# A nanobody against a fungal DRBM domain

A leucine on an exposed strand of the target offers a binder both a nonpolar side chain and a backbone to pair with. The target is a DRBM domain-containing protein from Fibularhizoctonia psychrophila, possibly just one domain of it, and the binder is a nanobody. All structures here are computer predictions, and every effect on binding is estimated from them rather than measured.

Target sequence: MSTFRIQLNNYIQDIYRVNDAVTYTQKQIGNVWKVKCYIKDNLYGEATSPTVAEAKENAAEQALIAHRAGKL

Starting nanobody: EVQLQASGGGLVQAGGSLRLSCAASGRTDSIYAMAWFRQAPGKEREFVTAIRWSNGEESYTDSVKGRFTISRDNAKNTVYLEMNSLKPEDTAVYYCATVEQWPLAGGKRYFFKLYWGQGTQVTVSS

Structure prediction before any mutation:
Amino acid sequence: MSTFRIQLNNYIQDIYRVNDAVTYTQKQIGNVWKVKCYIKDNLYGEATSPTVAEAKENAAEQALIAHRAGKL
Amino acid sequence: EVQLQASGGGLVQAGGSLRLSCAASGRTDSIYAMAWFRQAPGKEREFVTAIRWSNGEESYTDSVKGRFTISRDNAKNTVYLEMNSLKPEDTAVYYCATVEQWPLAGGKRYFFKLYWGQGTQVTVSS
Repeated sequence: MSTFRIQLNNYIQDIYRVNDAVTYTQKQIGNVWKVKCYIKDNLYGEATSPTVAEAKENAAEQALIAHRAGKL
Repeated sequence: EVQLQASGGGLVQAGGSLRLSCAASGRTDSIYAMAWFRQAPGKEREFVTAIRWSNGEESYTDSVKGRFTISRDNAKNTVYLEMNSLKPEDTAVYYCATVEQWPLAGGKRYFFKLYWGQGTQVTVSS
């Protein structure tokens, strides 16, 4: 079972054919991490979780779904 | 916040037709696209179709092309999914979604944020 981060990278590479279109930022806020997921400099996902890994997965899932729904 | 109300699901025989609707209410002035997803038991939610709100451009997953049609009524902030030639493999909970477009600071970048509606069950019997 592939992670959402991997699924998002594969999906975006098929569209844009570049290696670095997906980027993440992270920031610790108290006991949790906030992660934002960008595709070509637009924000598509954000999530907060006790771990960076979980927050990245949730942000990537949100971004994958939002880009699919808005892609035409 | 935008709110999405999906309706029109039901039980239908294979080869039959259904029409789903999804009405957006509340904050609707940032809608960029509306879409339908579906989730069959034990499977991940998958994309079905979407429509760009500004110009009406449509997209479809391959398995529904020629059978499903998305349309919109901008005056009612409503999207429709017309499903024809239904097959048992179309059985799923169908979810409406909207993507909103919000400018970020500086005005050159955007936040494309997804919102989910409630699901409506479609069951196609053989």

Residues are numbered sequentially along each chain, not by an antibody scheme. Replacements are always in the nanobody, and each trial is built on and compared with the reference, the best design so far.

## The target's tail, helix and strand

Problem 1. E57 in CDR2 rests against the target's last residue, L72. What does E57L do?

Solution. Predicted binding is essentially unchanged. The new leucine finds no lasting partner, so the glutamate's contact seems dispensable. The starting design remains the reference.

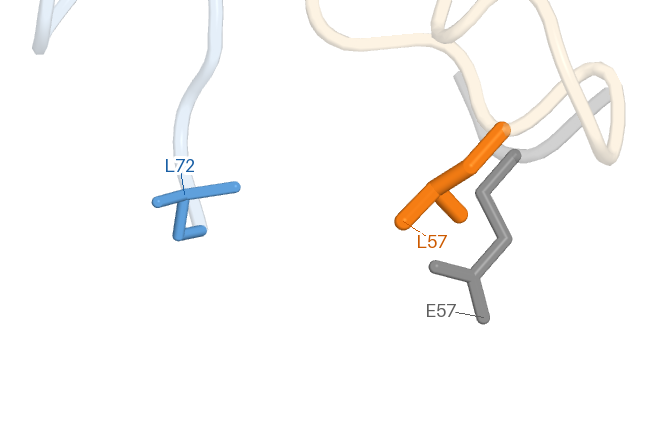
E57L beside target L72, with the old side chain gray, the new one orange and target residues blue. These views use one predicted model apiece and draw its polar contacts as dashes; some don't hold up in repeat predictions, and the text doesn't count them.

Problem 2. In CDR3, V99 touches target helix residues A66 and A69, while F112 lies against target N42 and Y44 and pairs its backbone with L43. How do V99N and F112Y fare together?

Solution. Predicted affinity decreases sharply, and the model cannot place the binder reliably. A polar amide may suit the helix's methyl groups poorly, but this trial cannot separate the replacements. Neither is kept.

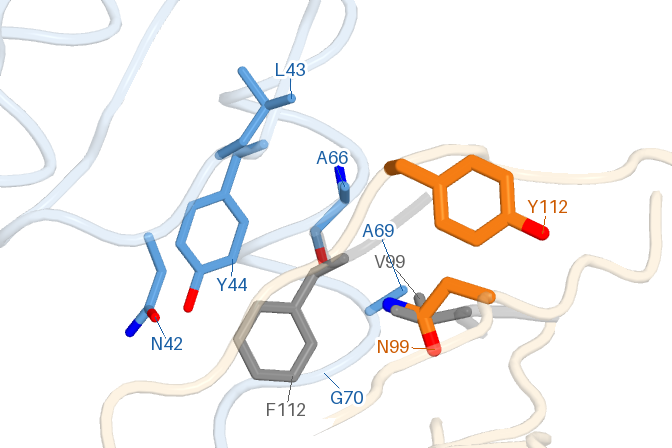
V99N and F112Y with target N42, L43, Y44, A66 and A69.

Problem 3. Y110 in CDR3 uses its backbone to hydrogen-bond with target N42 and the backbone of L43. What follows from Y110K?

Solution. It is predicted to be harmless, and the reference stays. Both bonds survive and lysine leans against N42, although binder V99 loses touch with target A66. The main chain probably matters more here than the ring.

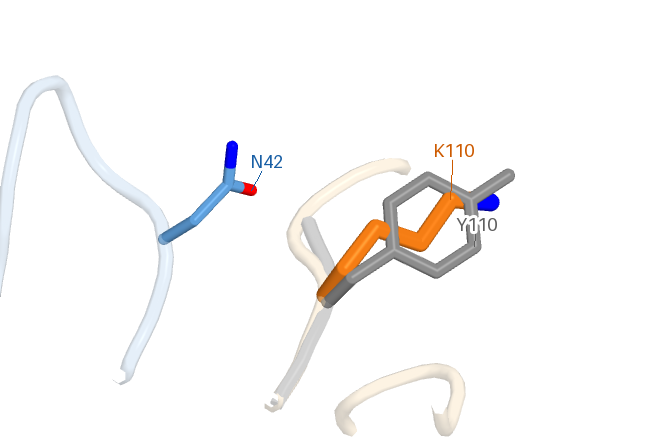
Y110K beside target N42.

Problem 4. The ring of F112 meets target N42 and Y44. What happens with F112M?

Solution. Predicted binding is weaker, so methionine is dropped. It keeps the backbone pairing and the Y44 contact but loses N42. Binder Y110 now touches N42, and binder R52 hydrogen-bonds to the target's L72 backbone, without making up the loss. A flat ring probably covers this surface better than a flexible chain.

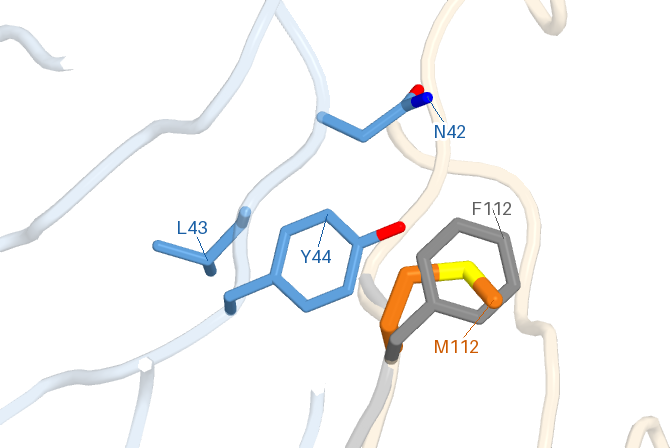
F112M with target N42, L43 and Y44.

Problem 5. L104 in CDR3 only grazes target L43. What is the effect of L104W?

Solution. The modelled interaction gets much weaker, with no dependable binding arrangement, and leucine stays. So light a contact does not explain the result, though the bulky indole may disturb the loop's shape.

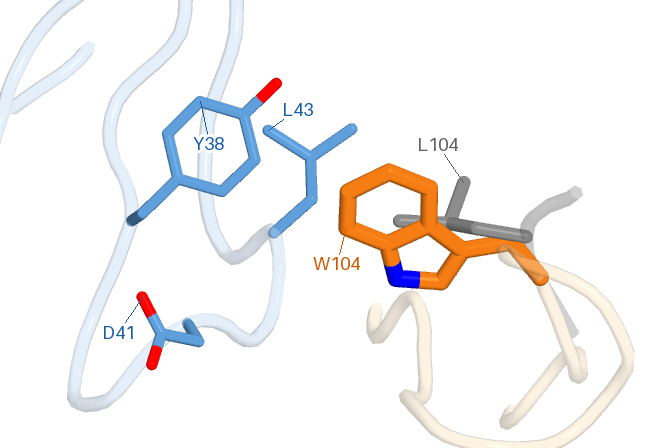
L104W with target Y38, D41 and L43.

Problem 6. F111 in CDR3 lies across target L43 and E46. How does F111Q compare?

Solution. Predicted affinity holds about steady, and the reference is unchanged. Glutamine touches L43 but not E46, and binder V99 slips from target A66. An aromatic ring appears optional here.

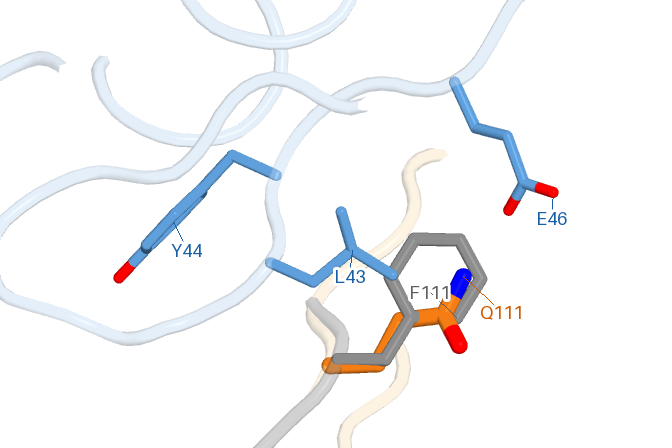
F111Q with target L43, Y44 and E46.

Problem 7. A50 in CDR2 sits against target A69. What comes of A50L?

Solution. It is predicted to be very harmful and is discarded. No trustworthy complex emerges. Two alanines in contact imply a close approach, which probably leaves no room for leucine.

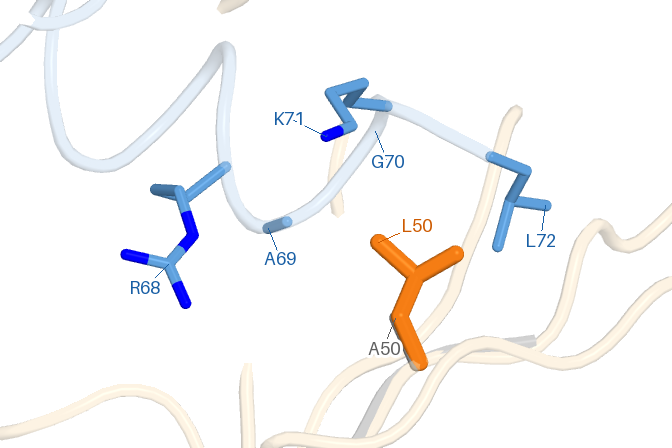
A50L with target R68, A69, G70, K71 and L72.

Problem 8. Return to F111, which spans target L43 and E46. What about F111L?

Solution. Predicted binding is reduced, so phenylalanine stays. As with glutamine, L43 contact remains while the E46 contact and binder V99's contact with A66 disappear. The contacts therefore do not explain the difference, though a branched nonpolar group may be a poorer neighbour for acidic E46.

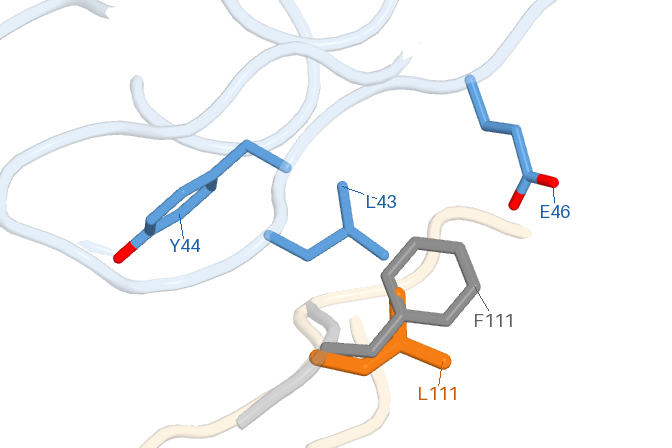
F111L with target L43, Y44 and E46.

Problem 9. E57 touches target L72, and F112 covers target N42 and Y44. What do E57F and F112N do together?

Solution. Predicted affinity falls steeply, the binder's placement becomes uncertain, and both are dropped. Losing the ring at 112 is a plausible cause, given trial 4, but E57F may contribute.

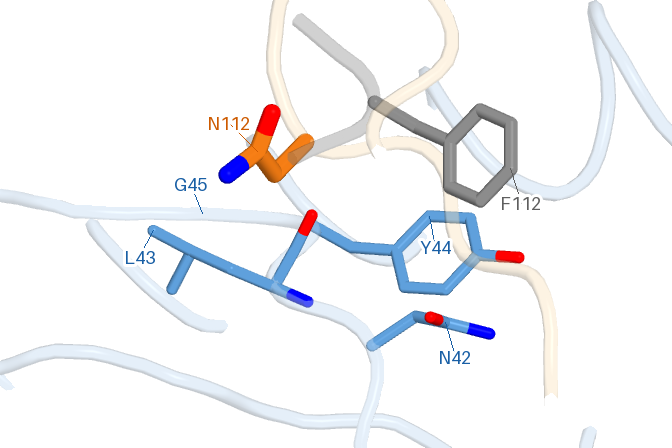
F112N with target N42, L43, Y44 and G45.

## CDR1 and CDR3 along the helix and strand

Problem 10. Y32 in CDR1 rests on target G70 at the end of the helix. What does Y32F change?

Solution. Predicted binding is much the same, and the reference stands. Phenylalanine also rests on G70, suggesting that the hydroxyl adds little.

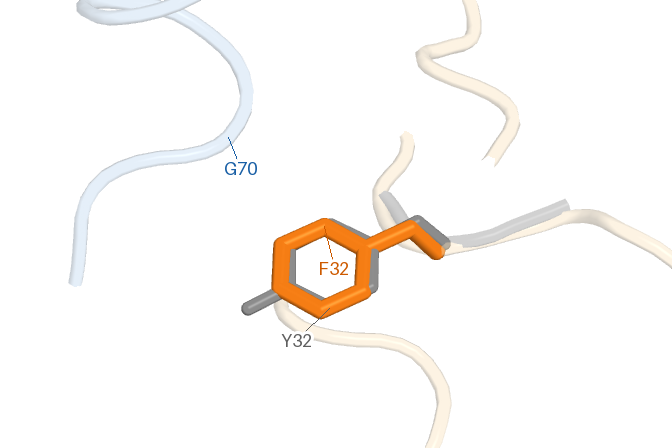
Y32F beside target G70.

Problem 11. F111 meets target L43 and E46, and F112 meets target N42 and Y44. How do F111R and F112Y perform together?

Solution. Predicted binding is stronger, and this design becomes the reference. R111 touches L43 and Y112 keeps the phenylalanine's contacts, including the backbone pairing, while binder V99 loses A66. Arginine may complement nearby E46, and tyrosine preserves the ring, but the credit belongs to the pair. That Y112 is acceptable here points toward V99N as the trouble in trial 2.

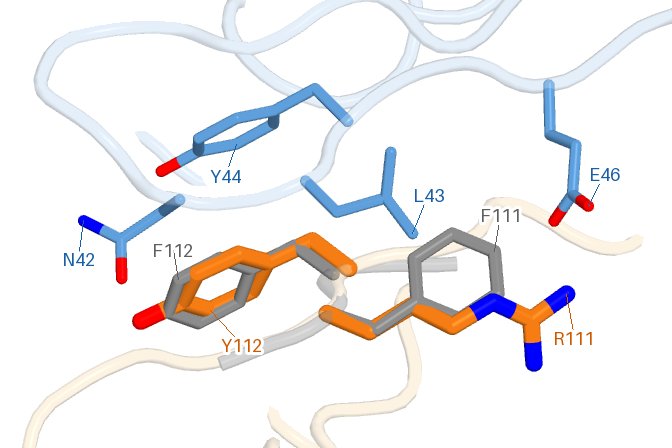
F111R and F112Y with target N42, L43, Y44 and E46.

Problem 12. V99 now touches only target A69. What results from V99L?

Solution. Predicted affinity increases, and L99 joins the reference. Leucine contacts A66 instead of A69. Its longer nonpolar side chain probably reaches the helix surface that valine had left.

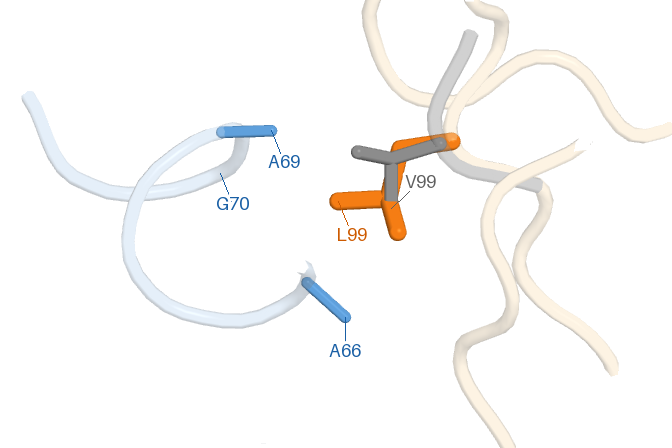
V99L with target A66, A69 and G70.

Problem 13. In CDR3, R109 forms a salt bridge with target D41, and L114 nestles against target I65 and A66. What happens with R109N and L114N?

Solution. The modelled interaction gets far weaker, no convincing complex forms, and neither is kept. The pair removes a positive charge and makes a hydrophobic contact polar, and either could be responsible.

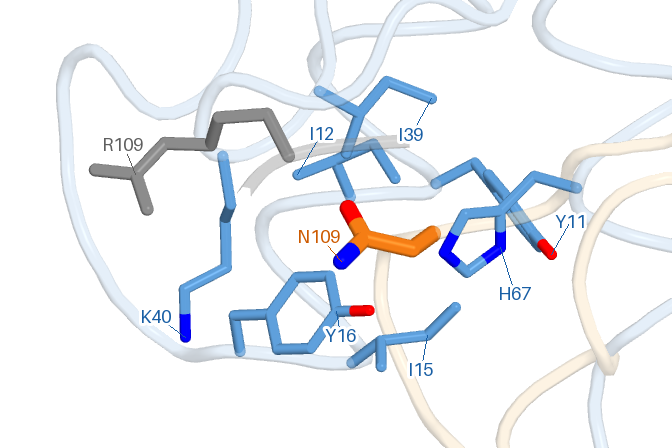
R109N with nearby target residues, including I39, K40 and H67.

## Around the helix end and its flanks

Problem 14. R52 in CDR2 lies along target L72. How does R52Y fare?

Solution. It is predicted to be harmful, so arginine stays. Tyrosine touches G70 and L72 and hydrogen-bonds to the G70 backbone, so the contacts do not explain the decline. Arginine's charge may suit the carboxylate at the end of the modelled target chain.

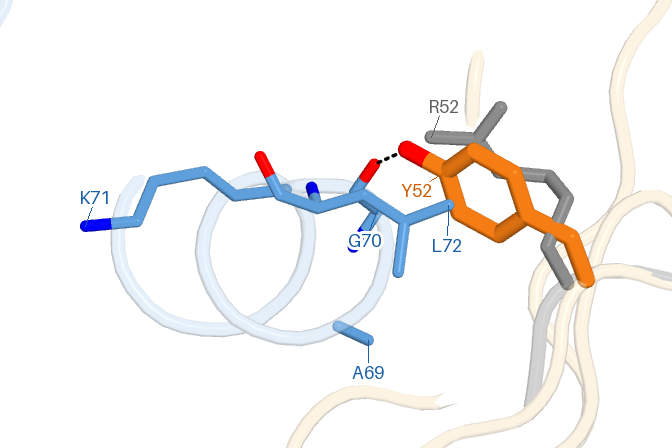
R52Y with target A69, G70, K71 and L72.

Problem 15. L99 touches target A66, and Y110's backbone bonds with target N42 and L43. What do L99V and Y110P do?

Solution. Predicted binding is greatly reduced, the docking is unreliable, and both are discarded. This variant is the trial 11 design plus Y110P, so proline accounts for the collapse. It lacks a backbone NH and restricts the chain, which probably disrupts the strand pairing that lysine preserved.

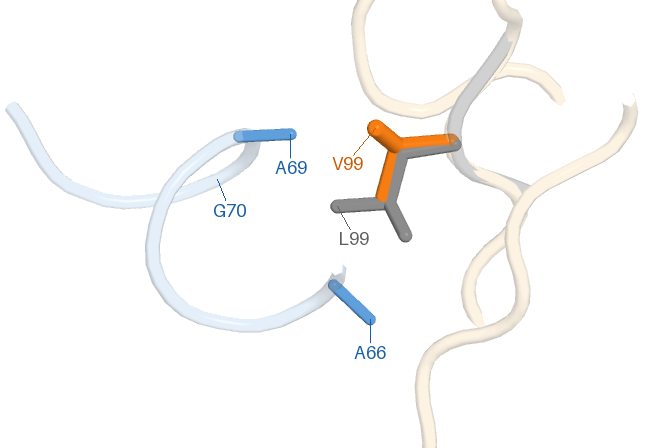
L99V with target A66, A69 and G70.

Problem 16. A33 in CDR1 just brushes target A69. What is the effect of A33M?

Solution. Predicted binding is improved, and M33 enters the reference. Methionine settles against A69 and G70, and binder S59 gains contact with target L72. The flexible nonpolar chain likely fills space beside these small helix residues.

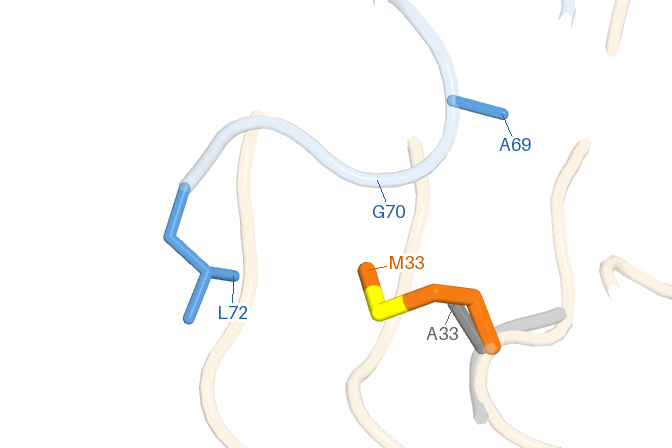
A33M with target A69, G70 and L72.

Problem 17. S59 in CDR2 hydrogen-bonds to the target's K71 backbone and touches L72, while L114 meets target I65 and A66. How do S59T and L114W compare with the reference?

Solution. Predicted affinity decreases greatly, the model settles on no clear placement, and both are dropped. Tryptophan may crowd the helix, or threonine's methyl may hinder the hydrogen bond. The trial cannot say which.

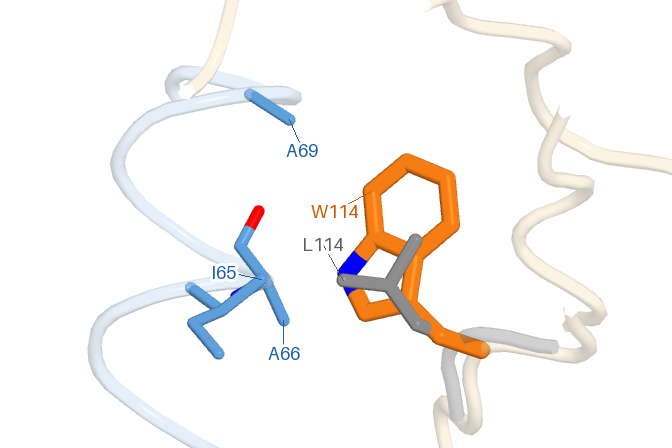
L114W with target I65, A66 and A69.

Problem 18. K108 in CDR3 has no persistent contact with the target. What does K108R do?

Solution. Predicted binding is about unchanged, as is the reference. Arginine also stays clear of the target and keeps the same charge, which likely explains the indifference.

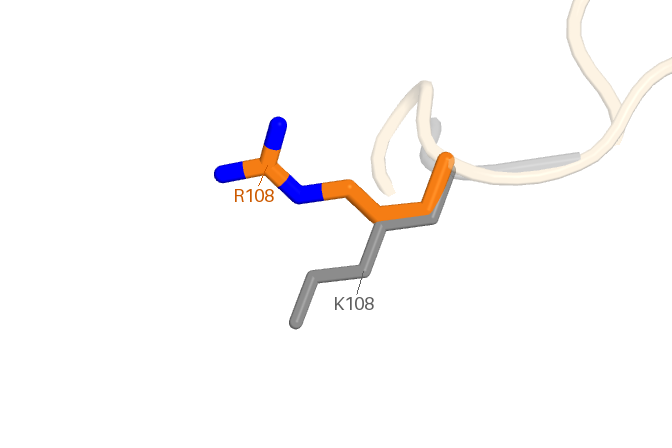
K108R, with no target residue close enough to draw.

Problem 19. E58 in CDR2 makes only a glancing contact with target L72. What follows from E58T?

Solution. The replacement is predicted to be harmless but is not carried forward. Threonine is just as marginal a partner for L72, so this position seems peripheral.

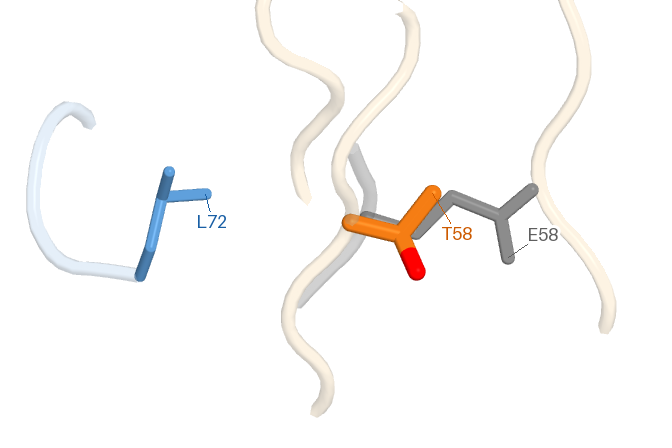
E58T beside target L72.

## The whole interface

The best design comes from trial 16 and carries A33M, V99L, F111R and F112Y. Its predicted binding is far stronger than the starting design's, and its interface is modelled with confidence.

Final nanobody: EVQLQASGGGLVQAGGSLRLSCAASGRTDSIYMMAWFRQAPGKEREFVTAIRWSNGEESYTDSVKGRFTISRDNAKNTVYLEMNSLKPEDTAVYYCATLEQWPLAGGKRYRYKLYWGQGTQVTVSS

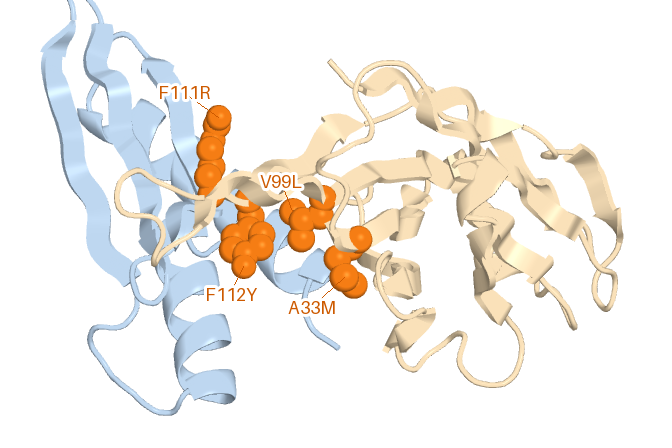
The final complex, with the target pale blue, the binder pale orange and side chains that differ from the start as orange spheres.

Along the target's strand, the predictions favor backbone pairing of binder positions 110 and 112 with L43, and an aromatic ring at 112 against N42 and Y44. In the final model, binder R109 and R111 form salt bridges with target D41 and E46, though neither bridge was tested alone.

On the target's helix, they favor nonpolar side chains that fit around I65, A66, A69 and G70. The binder supplies M33, L99 and L114, supported by framework F37, F47 and W116, with a small alanine at 50. At the target's tail, binder R52 lies against L72 and S59 bonds to the K71 backbone.

The predictions argue against proline at binder position 110, leucine at 50 or 111, tryptophan at 104, methionine at 112 and tyrosine at 52. Asparagine at 99, 109, 112 or 114 and tryptophan at 114 are also suspect, although each was tried only alongside another replacement.